Target, a bacterial CDGSH-type iron-binding zinc finger protein: MKKSQIVLTQYSPFLSVDTPLIAPDGNSMEIPRVCSLCRCGESKYKPMCDGSHSAAGFVGTRENSDKKAPEHYVGKDITIVFDRYLCMGNGACGELESVFGTHDEPKYDPDAASVDEIIATIKNCPSGALSYILAGEHVINYFDKPQVAVEQNGPLHVQGAVNLIDDQESDKLLPMADHYTLCRCGGSKKKPLCDGSHEDNGFEG

Starting design, an 82-residue minibinder: NEELEEEIYQLFKIIVHVAKDTKDPGVEPLSDEEFQEYMKKYEEAEKKGDAKKFLKEVYTELRHRLGKKIREILKDLIEELQ

Backbone model:
């Protein structure tokens, strides 16, 4: 039984092990059991690494692993859980303004819409920053199968509780995350996680 | 078979790229010349049908330039090659 993993190498691309890869068009890619995924933004064969990171002077310095606990917004029927560390600033939640507010005035009001509307909006969060507690159960698992889905001109979407492993450490980096987004543009200020920089730096791929 | 050949190639590339990229204290990275020589020797080994053997030699030569976790993963993957 093979375990899907993404290994964060210290100064090199992501190493994908036994993890299905989905192209931007939604089709599965035929890949070997192990492959290297571009994180510098410069590969000519994206999403695959071609070694361009060396010439580009890419530095994959990890964000500090000490992070604050997620914030809880307790409602009558549902609690919204927000992990700011995972947030990429996508804005999908802004479609439910009564609960999540606007870009300029964010809020987290778990009583401002139906439970079903809140859950549907949370499931659209690409970075895994939003989750919820319902009937005492913290629900974080939204994906049935492990995979990496490549967003055209955007990050890698790692889904289905794929472990993110640091090459130098024994512990998993994101042990509680069901899904997260990894920077492939090279510009994130909180590497390896996406911070939305690809939208502003002209990343294409 | 092509799937095995591609897996061997990817394992080889990962080893030499990680060994070239390392900035770990006390670890000497591959020079550009050493990297190009490994690439050339891989092509020669592939033409002779010796790519798997060469991969094992490269791993043995360069494993001390890899991080602990990736070393363990690559060792297992190489041993599982058939």
């Amino acid at each position: 039984m093979k375990k899907s993993q993404i290994v964060l190498t210290q100064y090199s691309p992501f190493l994908s092990v036994d993890t299905p890869l989905i192209a931007p068009d939604g089709n599965s890619m035929e890949i070997p059991r192990v492959c290297s995924l571009c994180r510098c933004g410069e590969s000519k064969y994206k999403p695959m690494c071609d070694g361009s990171h060396s010439a580009a002077g890419f530095v994959g310095t990890r964000e500090n692993s000490d992070k604050k606990a997620p914030e809880h917004y307790v409602g009558k029927d549902i609690t919204i859980v927000f992990d700011r560390y995972l947030c990429m600033g996508n804005g999908a939640c802004g479609e439910l303004e009564s609960v999540f507010g606007t870009h300029d005035e964010p809020k987290y009001d778990p009583d401002a819409a139906s439970v079903d509307e809140i859950i549907a909006t949370i499931k659209n969060c690409p970075s895994g920053a939003l989750s919820y507690i319902l009937a005492g159960e913290h629900v974080i698992n939204y994906f049935d199968k492990p995979q990496v889905a490549v967003e055209q001109n955007g990050p890698l979407h790692v889904q289905g509780a794929v472990n993110l492993i640091d090459d130098q450490e024994s512990d998993k980096l994101l042990p509680m995350a069901d899904h997260y987004t990894l920077c492939r543009c090279g510009g994130s200020k909180k590497k390896p996680l996406c911070d939305g920089s690809h939208e502003d730096n002209g990343f294409e791929g | 078979n092509e799937e095995l050949e591609e897996e061997i190639y990817q394992l080889f590339k990962i080893i030499v790229h990680v060994a070239k990229d390392t900035k770990d204290p006390g670890v000497e990275p591959l020079s550009d010349e050493e990297f190009q020589e490994y690439m050339k020797k891989y092509e020669e080994a592939e033409k002779k049908g010796d790519a798997k053997k060469f991969l094992k030699e490269v791993y043995t030569e360069l494993r001390h330039r890899l991080g602990k976790k990736i070393r363990e993963i690559l060792k297992d993957l190489i041993e599982e090659l058939q």

The binder's first helix lies across target Pro32, Arg33, Val34 and Leu15, and ends where binder Asp21 hydrogen-bonds to target Ser12, His53 and Ser54. The following loop reaches target Tyr11 and Gln168. The fourth helix runs from target Ile165 and Asp167 to Arg33, which forms a salt bridge with binder Glu80.

All structures and effects on binding described here come from prediction, not laboratory measurement. Each variant mutates the reference, the best binder design up to that point.

## Variant 1: E6R/K23G

With E6R/K23G, the predicted hold on the target is neither firmer nor looser than the starting design's. Binder Arg6 exchanges the glutamate's contact with target Pro32 for a salt bridge to Glu30, while Gly23 gives up most of the lysine's packing against target Tyr11. These changes may cancel, or neither may matter much. The reference stays.

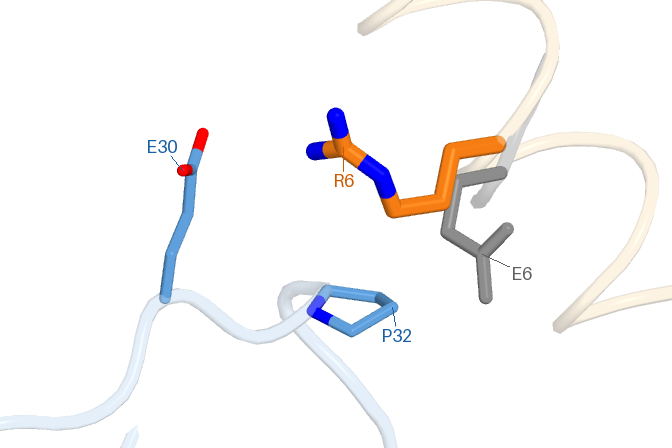
E6R near target Glu30 and Pro32, with the old side chain gray, the new one orange and target residues blue. Dashes in these pictures mark polar contacts in a single prediction; the text goes by what most predictions agree on, which may be fewer bonds.

## Variant 2: K23P/D24Q

K23P/D24Q is expected to leave the complex about as stable as before. In the binder's loop, Pro23 lets go of target Tyr11, and Gln24 only grazes target Gln168, which the aspartate had hydrogen-bonded. Binder Thr22 picks up a bond to target Ser12 as Asp21 loses one, so the loop seems able to rearrange at little cost. Neither mutation is kept.

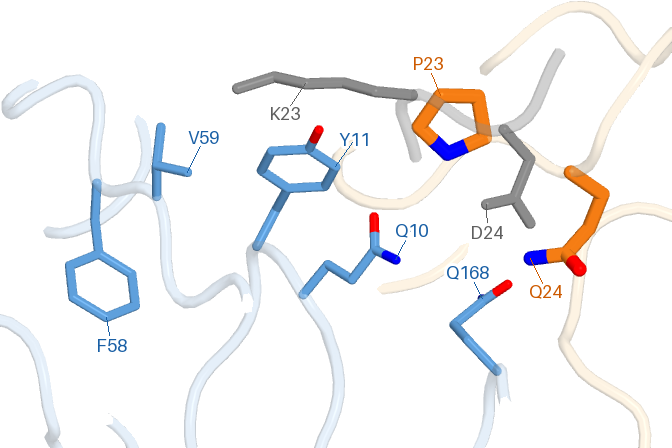
K23P/D24Q with target Tyr11, Phe58, Val59 and Gln168.

## Variant 3: L11I/T22D

Predicted affinity increases with L11I/T22D. The mutated residues do little to explain it: binder Ile11 makes less contact with target Val34 than leucine did, and Asp22, like the threonine, only brushes target Tyr11. The benefit may be indirect, since binder Glu7 gains a hydrogen bond to the target's Arg33 backbone and binder Asp24 gains one to Tyr11. This variant becomes the reference.

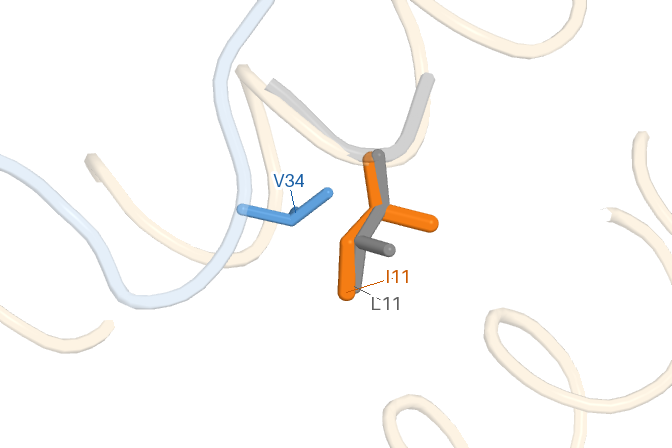
L11I beside target Val34.

## Variant 4: K69Y/I70K

The K69Y/I70K variant, modelled with the target, appears to be a weaker binder. On the fourth helix, Tyr69 keeps the lysine's contacts with target Gln5, Val7 and Ile165 but no longer lies against Asp167 or Ser170. Binder Lys70 forms a salt bridge to target Asp167 and loses the isoleucine's contact with Val7. The new ion pair may be poor compensation for that packing. The reference stands.

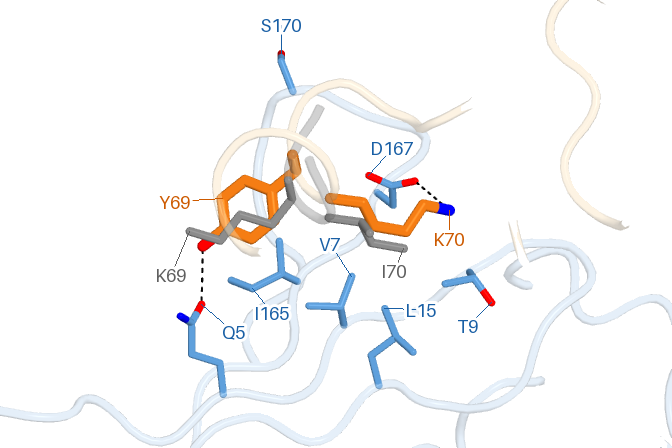
K69Y/I70K among target Gln5, Val7, Leu15, Ile165, Asp167 and Ser170.

## Variant 5: E7P/G67K

E7P/G67K gives a much looser predicted hold than the reference. Binder Glu7 lay against target Pro32 and Arg33 and bonded to the latter's backbone; proline does none of this and probably distorts the first helix. Binder Lys67 adds contact with target Asp167 and Gln168, but replacing a loop glycine may restrict the backbone. Both are dropped.

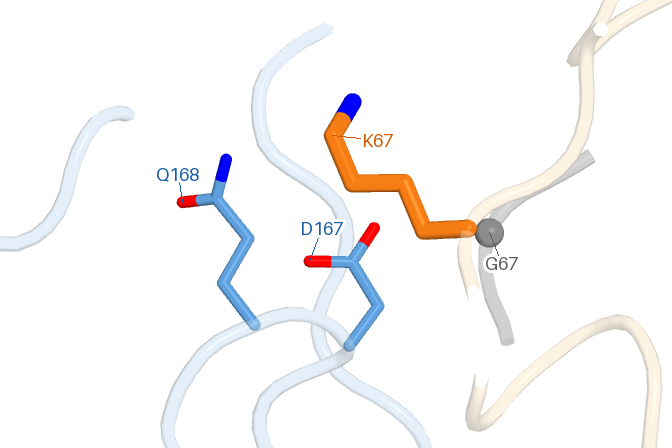
G67K beside target Asp167 and Gln168.

## Variant 6: I14M/D24P

I14M/D24P is expected to weaken the complex. Binder Met14 covers target Leu15 and Val34 just as isoleucine did. Pro24, however, cannot make the aspartate's hydrogen bond to target Tyr11, and binder Asp21 loses contact with Tyr11 and its bond to Ser12. A stiffened loop could be responsible, although the more flexible methionine may contribute. The reference is unchanged.

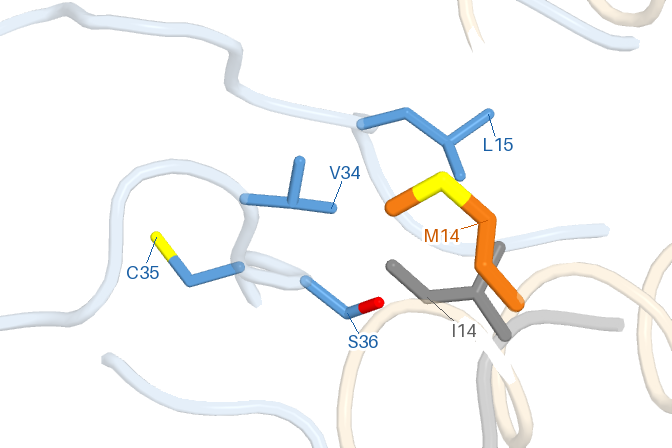
I14M with target Leu15, Val34, Cys35 and Ser36.

## Variant 7: K69R/I73V

Computed affinity is roughly maintained after K69R/I73V. Binder Arg69 retains the lysine's hydrogen bond to target Gln5 and its packing against Val7, Ile165 and Asp167. Binder Val73 reaches target Val17, as the isoleucine did. Both mutations preserve the chemistry of their positions, which fits the outcome, and neither is adopted.

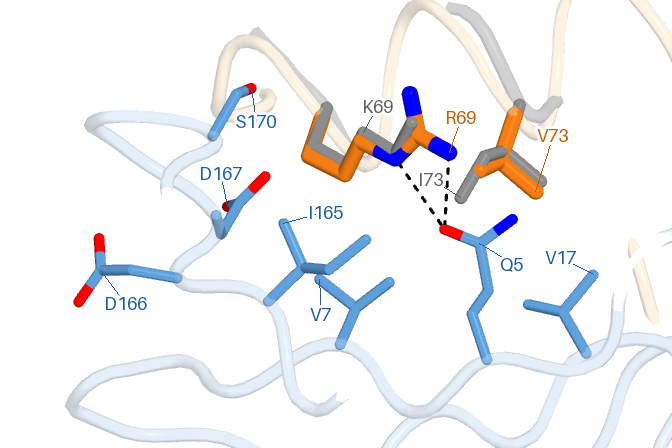
K69R/I73V with target Gln5, Val7, Val17, Ile165 and Asp167.

## Variant 8: E6R/H17W

In the model, E6R/H17W looks like a stronger binder. Binder His17 only skimmed the target, whereas the larger indole of Trp17 settles against target Gly51, His53 and Ser54. Binder Arg6 makes only glancing contact with target Glu30 and Pro32, and it brought no net gain in variant 1. The tryptophan is therefore the likelier cause, though it is not tested alone. Both enter the reference.

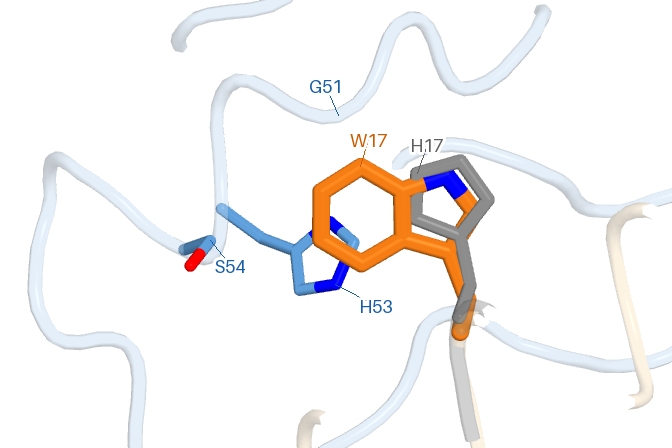
H17W with target Gly51, His53 and Ser54.

## Variant 9: I11W/K20N

Against this reference, I11W/K20N has a far looser predicted grip. Binder Trp11 makes no more contact with target Val34 than isoleucine did, and Asn20 stays as marginal to target Ser54 as the lysine was. Nearby, binder Gln10 loses target Val34 and binder Trp17 loses Ser54. The bulky ring may shift the helix, but the contacts hardly explain so large a drop. Neither is retained.

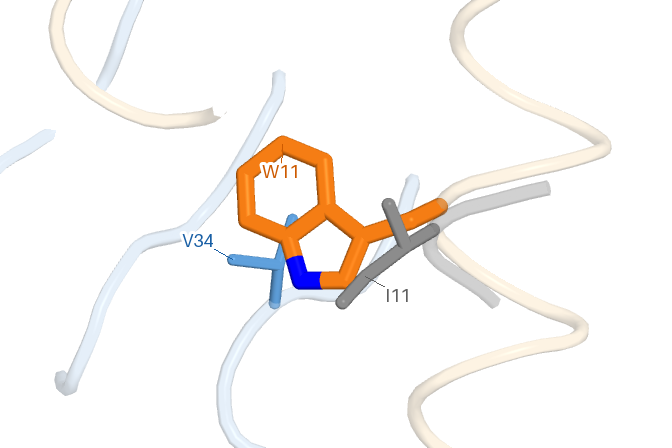
I11W beside target Val34.

## Variant 10: D21E/I70E

D21E/I70E is expected to weaken the complex greatly. Binder Glu21 still hydrogen-bonds to target Ser12 and His53 and adds Ser54, but it leaves Tyr11, while binder Trp17 loses His53 and Ser54. Binder Glu70 abandons the isoleucine's nonpolar contacts with target Val7 and Leu15 and sets a negative charge beside Asp167, where repulsion is likely. The reference stays.

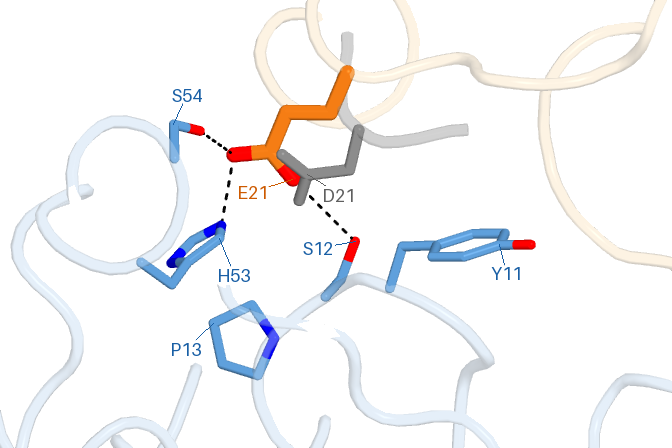
D21E with target Tyr11, Ser12, His53 and Ser54.

## Variant 11: I14H/I70L

Modelled affinity rises with I14H/I70L. Binder His14 keeps the isoleucine's contact with target Leu15, trades Val34 for Pro13 and hydrogen-bonds to Ser36, something an aliphatic side chain cannot do. Binder Trp17 now reaches target Pro13 as well. Leu70 keeps target Val7 while withdrawing from Leu15 and Asp167. The histidine offers the more visible explanation, but the two cannot be separated, and both are carried forward.

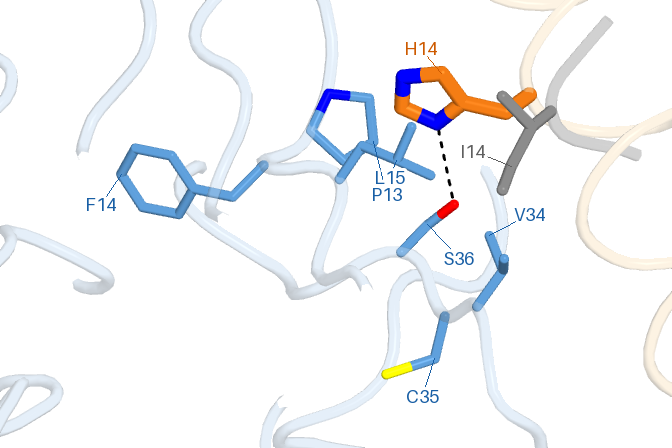
I14H with target Pro13, Leu15, Val34 and Ser36.

## Variant 12: V18G/E80L

The V18G/E80L variant appears to be a much weaker binder in the model. Binder Glu80 formed salt bridges with target Lys2 and Arg33, which uncharged leucine cannot replace. Binder Val18 had little contact with the target, but glycine probably destabilizes the helix next to Trp17, which loses target Asp50. Both are discarded.

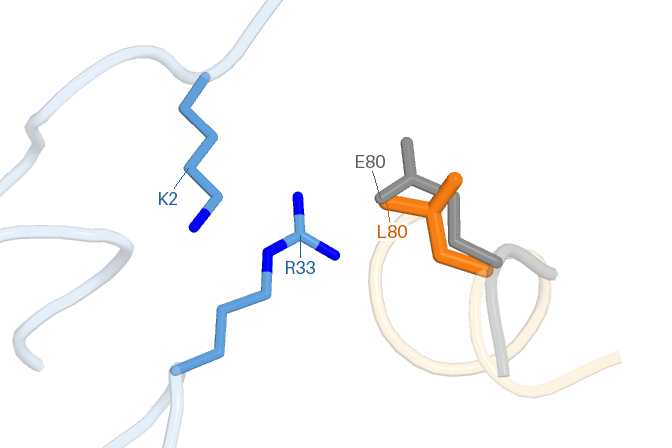
E80L with target Lys2 and Arg33.

## Variant 13: Q10A/L74Q

Q10A/L74Q leaves the predicted hold about where it was. Binder Ala10 keeps the glutamine's contact with target Val34 and loses Cys35, while Gln74 remains as peripheral to target Leu15 as the leucine. Binder His14 switches its hydrogen bond from target Ser36 to the Pro13 backbone, suggesting that its exact partner is not critical. The reference stands.

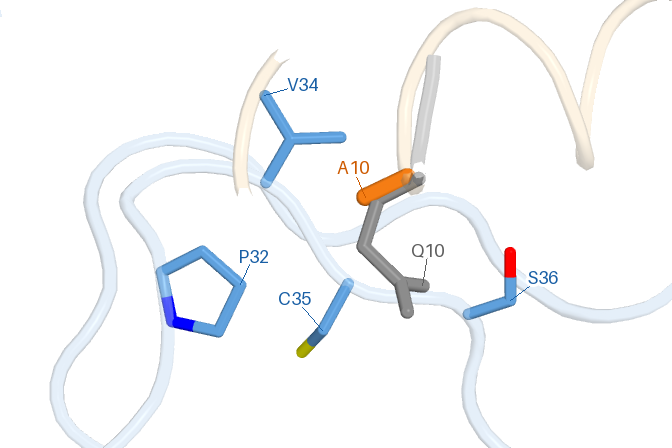
Q10A with target Pro32, Val34, Cys35 and Ser36.

## Variant 14: D21E/E80L

D21E/E80L is expected to destabilize the complex. Binder Glu21 bonds to target Ser12 and His53 but lacks the aspartate's contacts with Ser54 and Tyr11, and Leu80 again forfeits the salt bridges to target Lys2 and Arg33. The drop is smaller than in variant 12, hinting that the glycine there carried a cost of its own. Neither is kept.

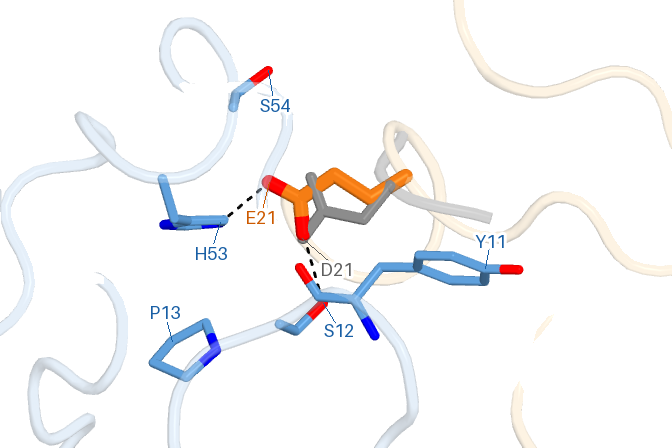
D21E near target Tyr11, Ser12, His53 and Ser54.

## Variant 15: Q10L/D21E

Predicted affinity falls with Q10L/D21E. Binder Leu10 keeps target Val34 and exchanges Cys35 for Pro32, a reasonable setting for a nonpolar residue. Glu21 preserves the aspartate's hydrogen bonds but again leaves target Tyr11, as does the hydrogen bond from binder Asp24. Since every variant with Glu21 fares worse, its extra methylene probably fits poorly, although it is never tested alone. The reference is unchanged.

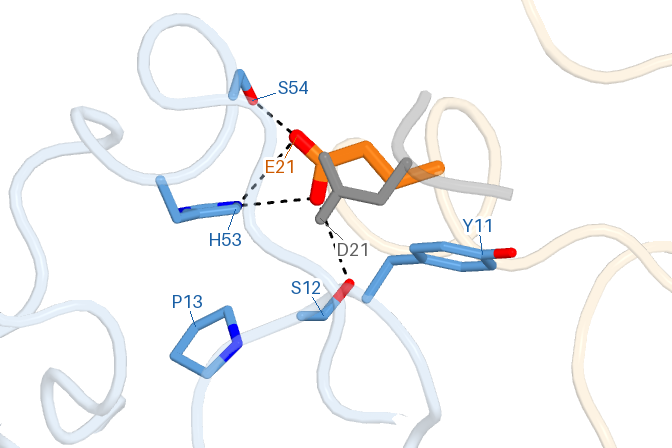
D21E among target Tyr11, Ser12, Pro13, His53 and Ser54.

## Variant 16: D21N/L74V

The modelled D21N/L74V variant seems to bind about as well as the reference. Binder Asn21 loses the bond to target Ser12 but keeps His53, Ser54 and the packing against Tyr11, so length may matter more than charge here. Binder Val74 loses only a faint contact with target Leu15. New bonds from binder Asp22 to target Thr9, Gln10 and Tyr11 may offset the loss of binder Asp24's bond to Tyr11. Neither mutation is adopted.

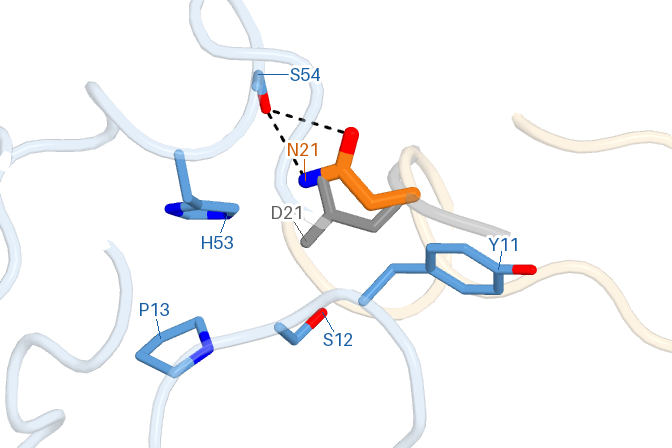
D21N with target Tyr11, Ser12, His53 and Ser54.

## Variant 17: E3D/L70R

With E3D/L70R, the predicted hold is far looser. Binder position 3 has no lasting target contact before or after, which points to Arg70. It exchanges the leucine's contact with target Val7 for a salt bridge to Asp167, while binder His14 and Trp17 both lose target Pro13. As with lysine and glutamate, a charge at position 70 seems a poor substitute for nonpolar packing. Both are dropped.

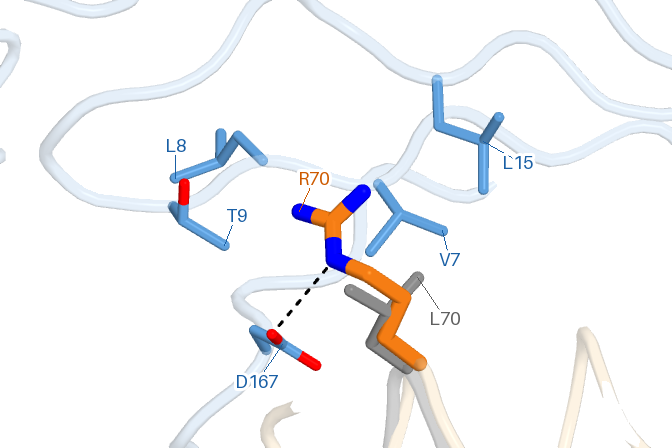
L70R with target Val7, Thr9, Leu15 and Asp167.

## What the predictions favor

The best design is variant 11, which carries E6R/L11I/I14H/H17W/T22D/I70L. Its interface is confidently modelled, and it is predicted to bind far better than the starting design.

Final sequence: NEELEREIYQIFKHIVWVAKDDKDPGVEPLSDEEFQEYMKKYEEAEKKGDAKKFLKEVYTELRHRLGKKLREILKDLIEELQ

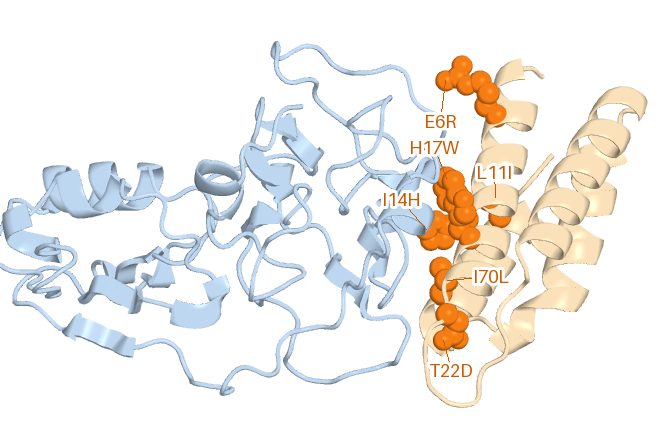
The final complex, with the target pale blue, the binder pale orange and side chains that differ from the start as orange spheres.

Along the binder's first helix, the predictions favor a modest aliphatic residue at 11 against target Val34, histidine at 14 between target Pro13, Leu15 and Ser36, and tryptophan at 17 over target Pro13, Cys49 to Gly51 and His53. Position 21 suits a short polar side chain, aspartate or asparagine, that bonds to target His53 and Ser54 while staying against Tyr11.

On the fourth helix, they favor lysine or arginine at 69 along target Ile165 and Asp167, leucine or isoleucine at 70 against target Val7, and glutamate at 80 facing target Lys2 and Arg33. Binder positions 6, 10, 23 and 74 appear more tolerant.

Because the mutations come in pairs, the warnings are inferences. The predictions argue against either charge at binder position 70, even one that forms a salt bridge, and against lengthening 21 to glutamate or removing the acid at 80. They also disfavor a bulky ring at 11, proline at 24, and proline or glycine within the first helix.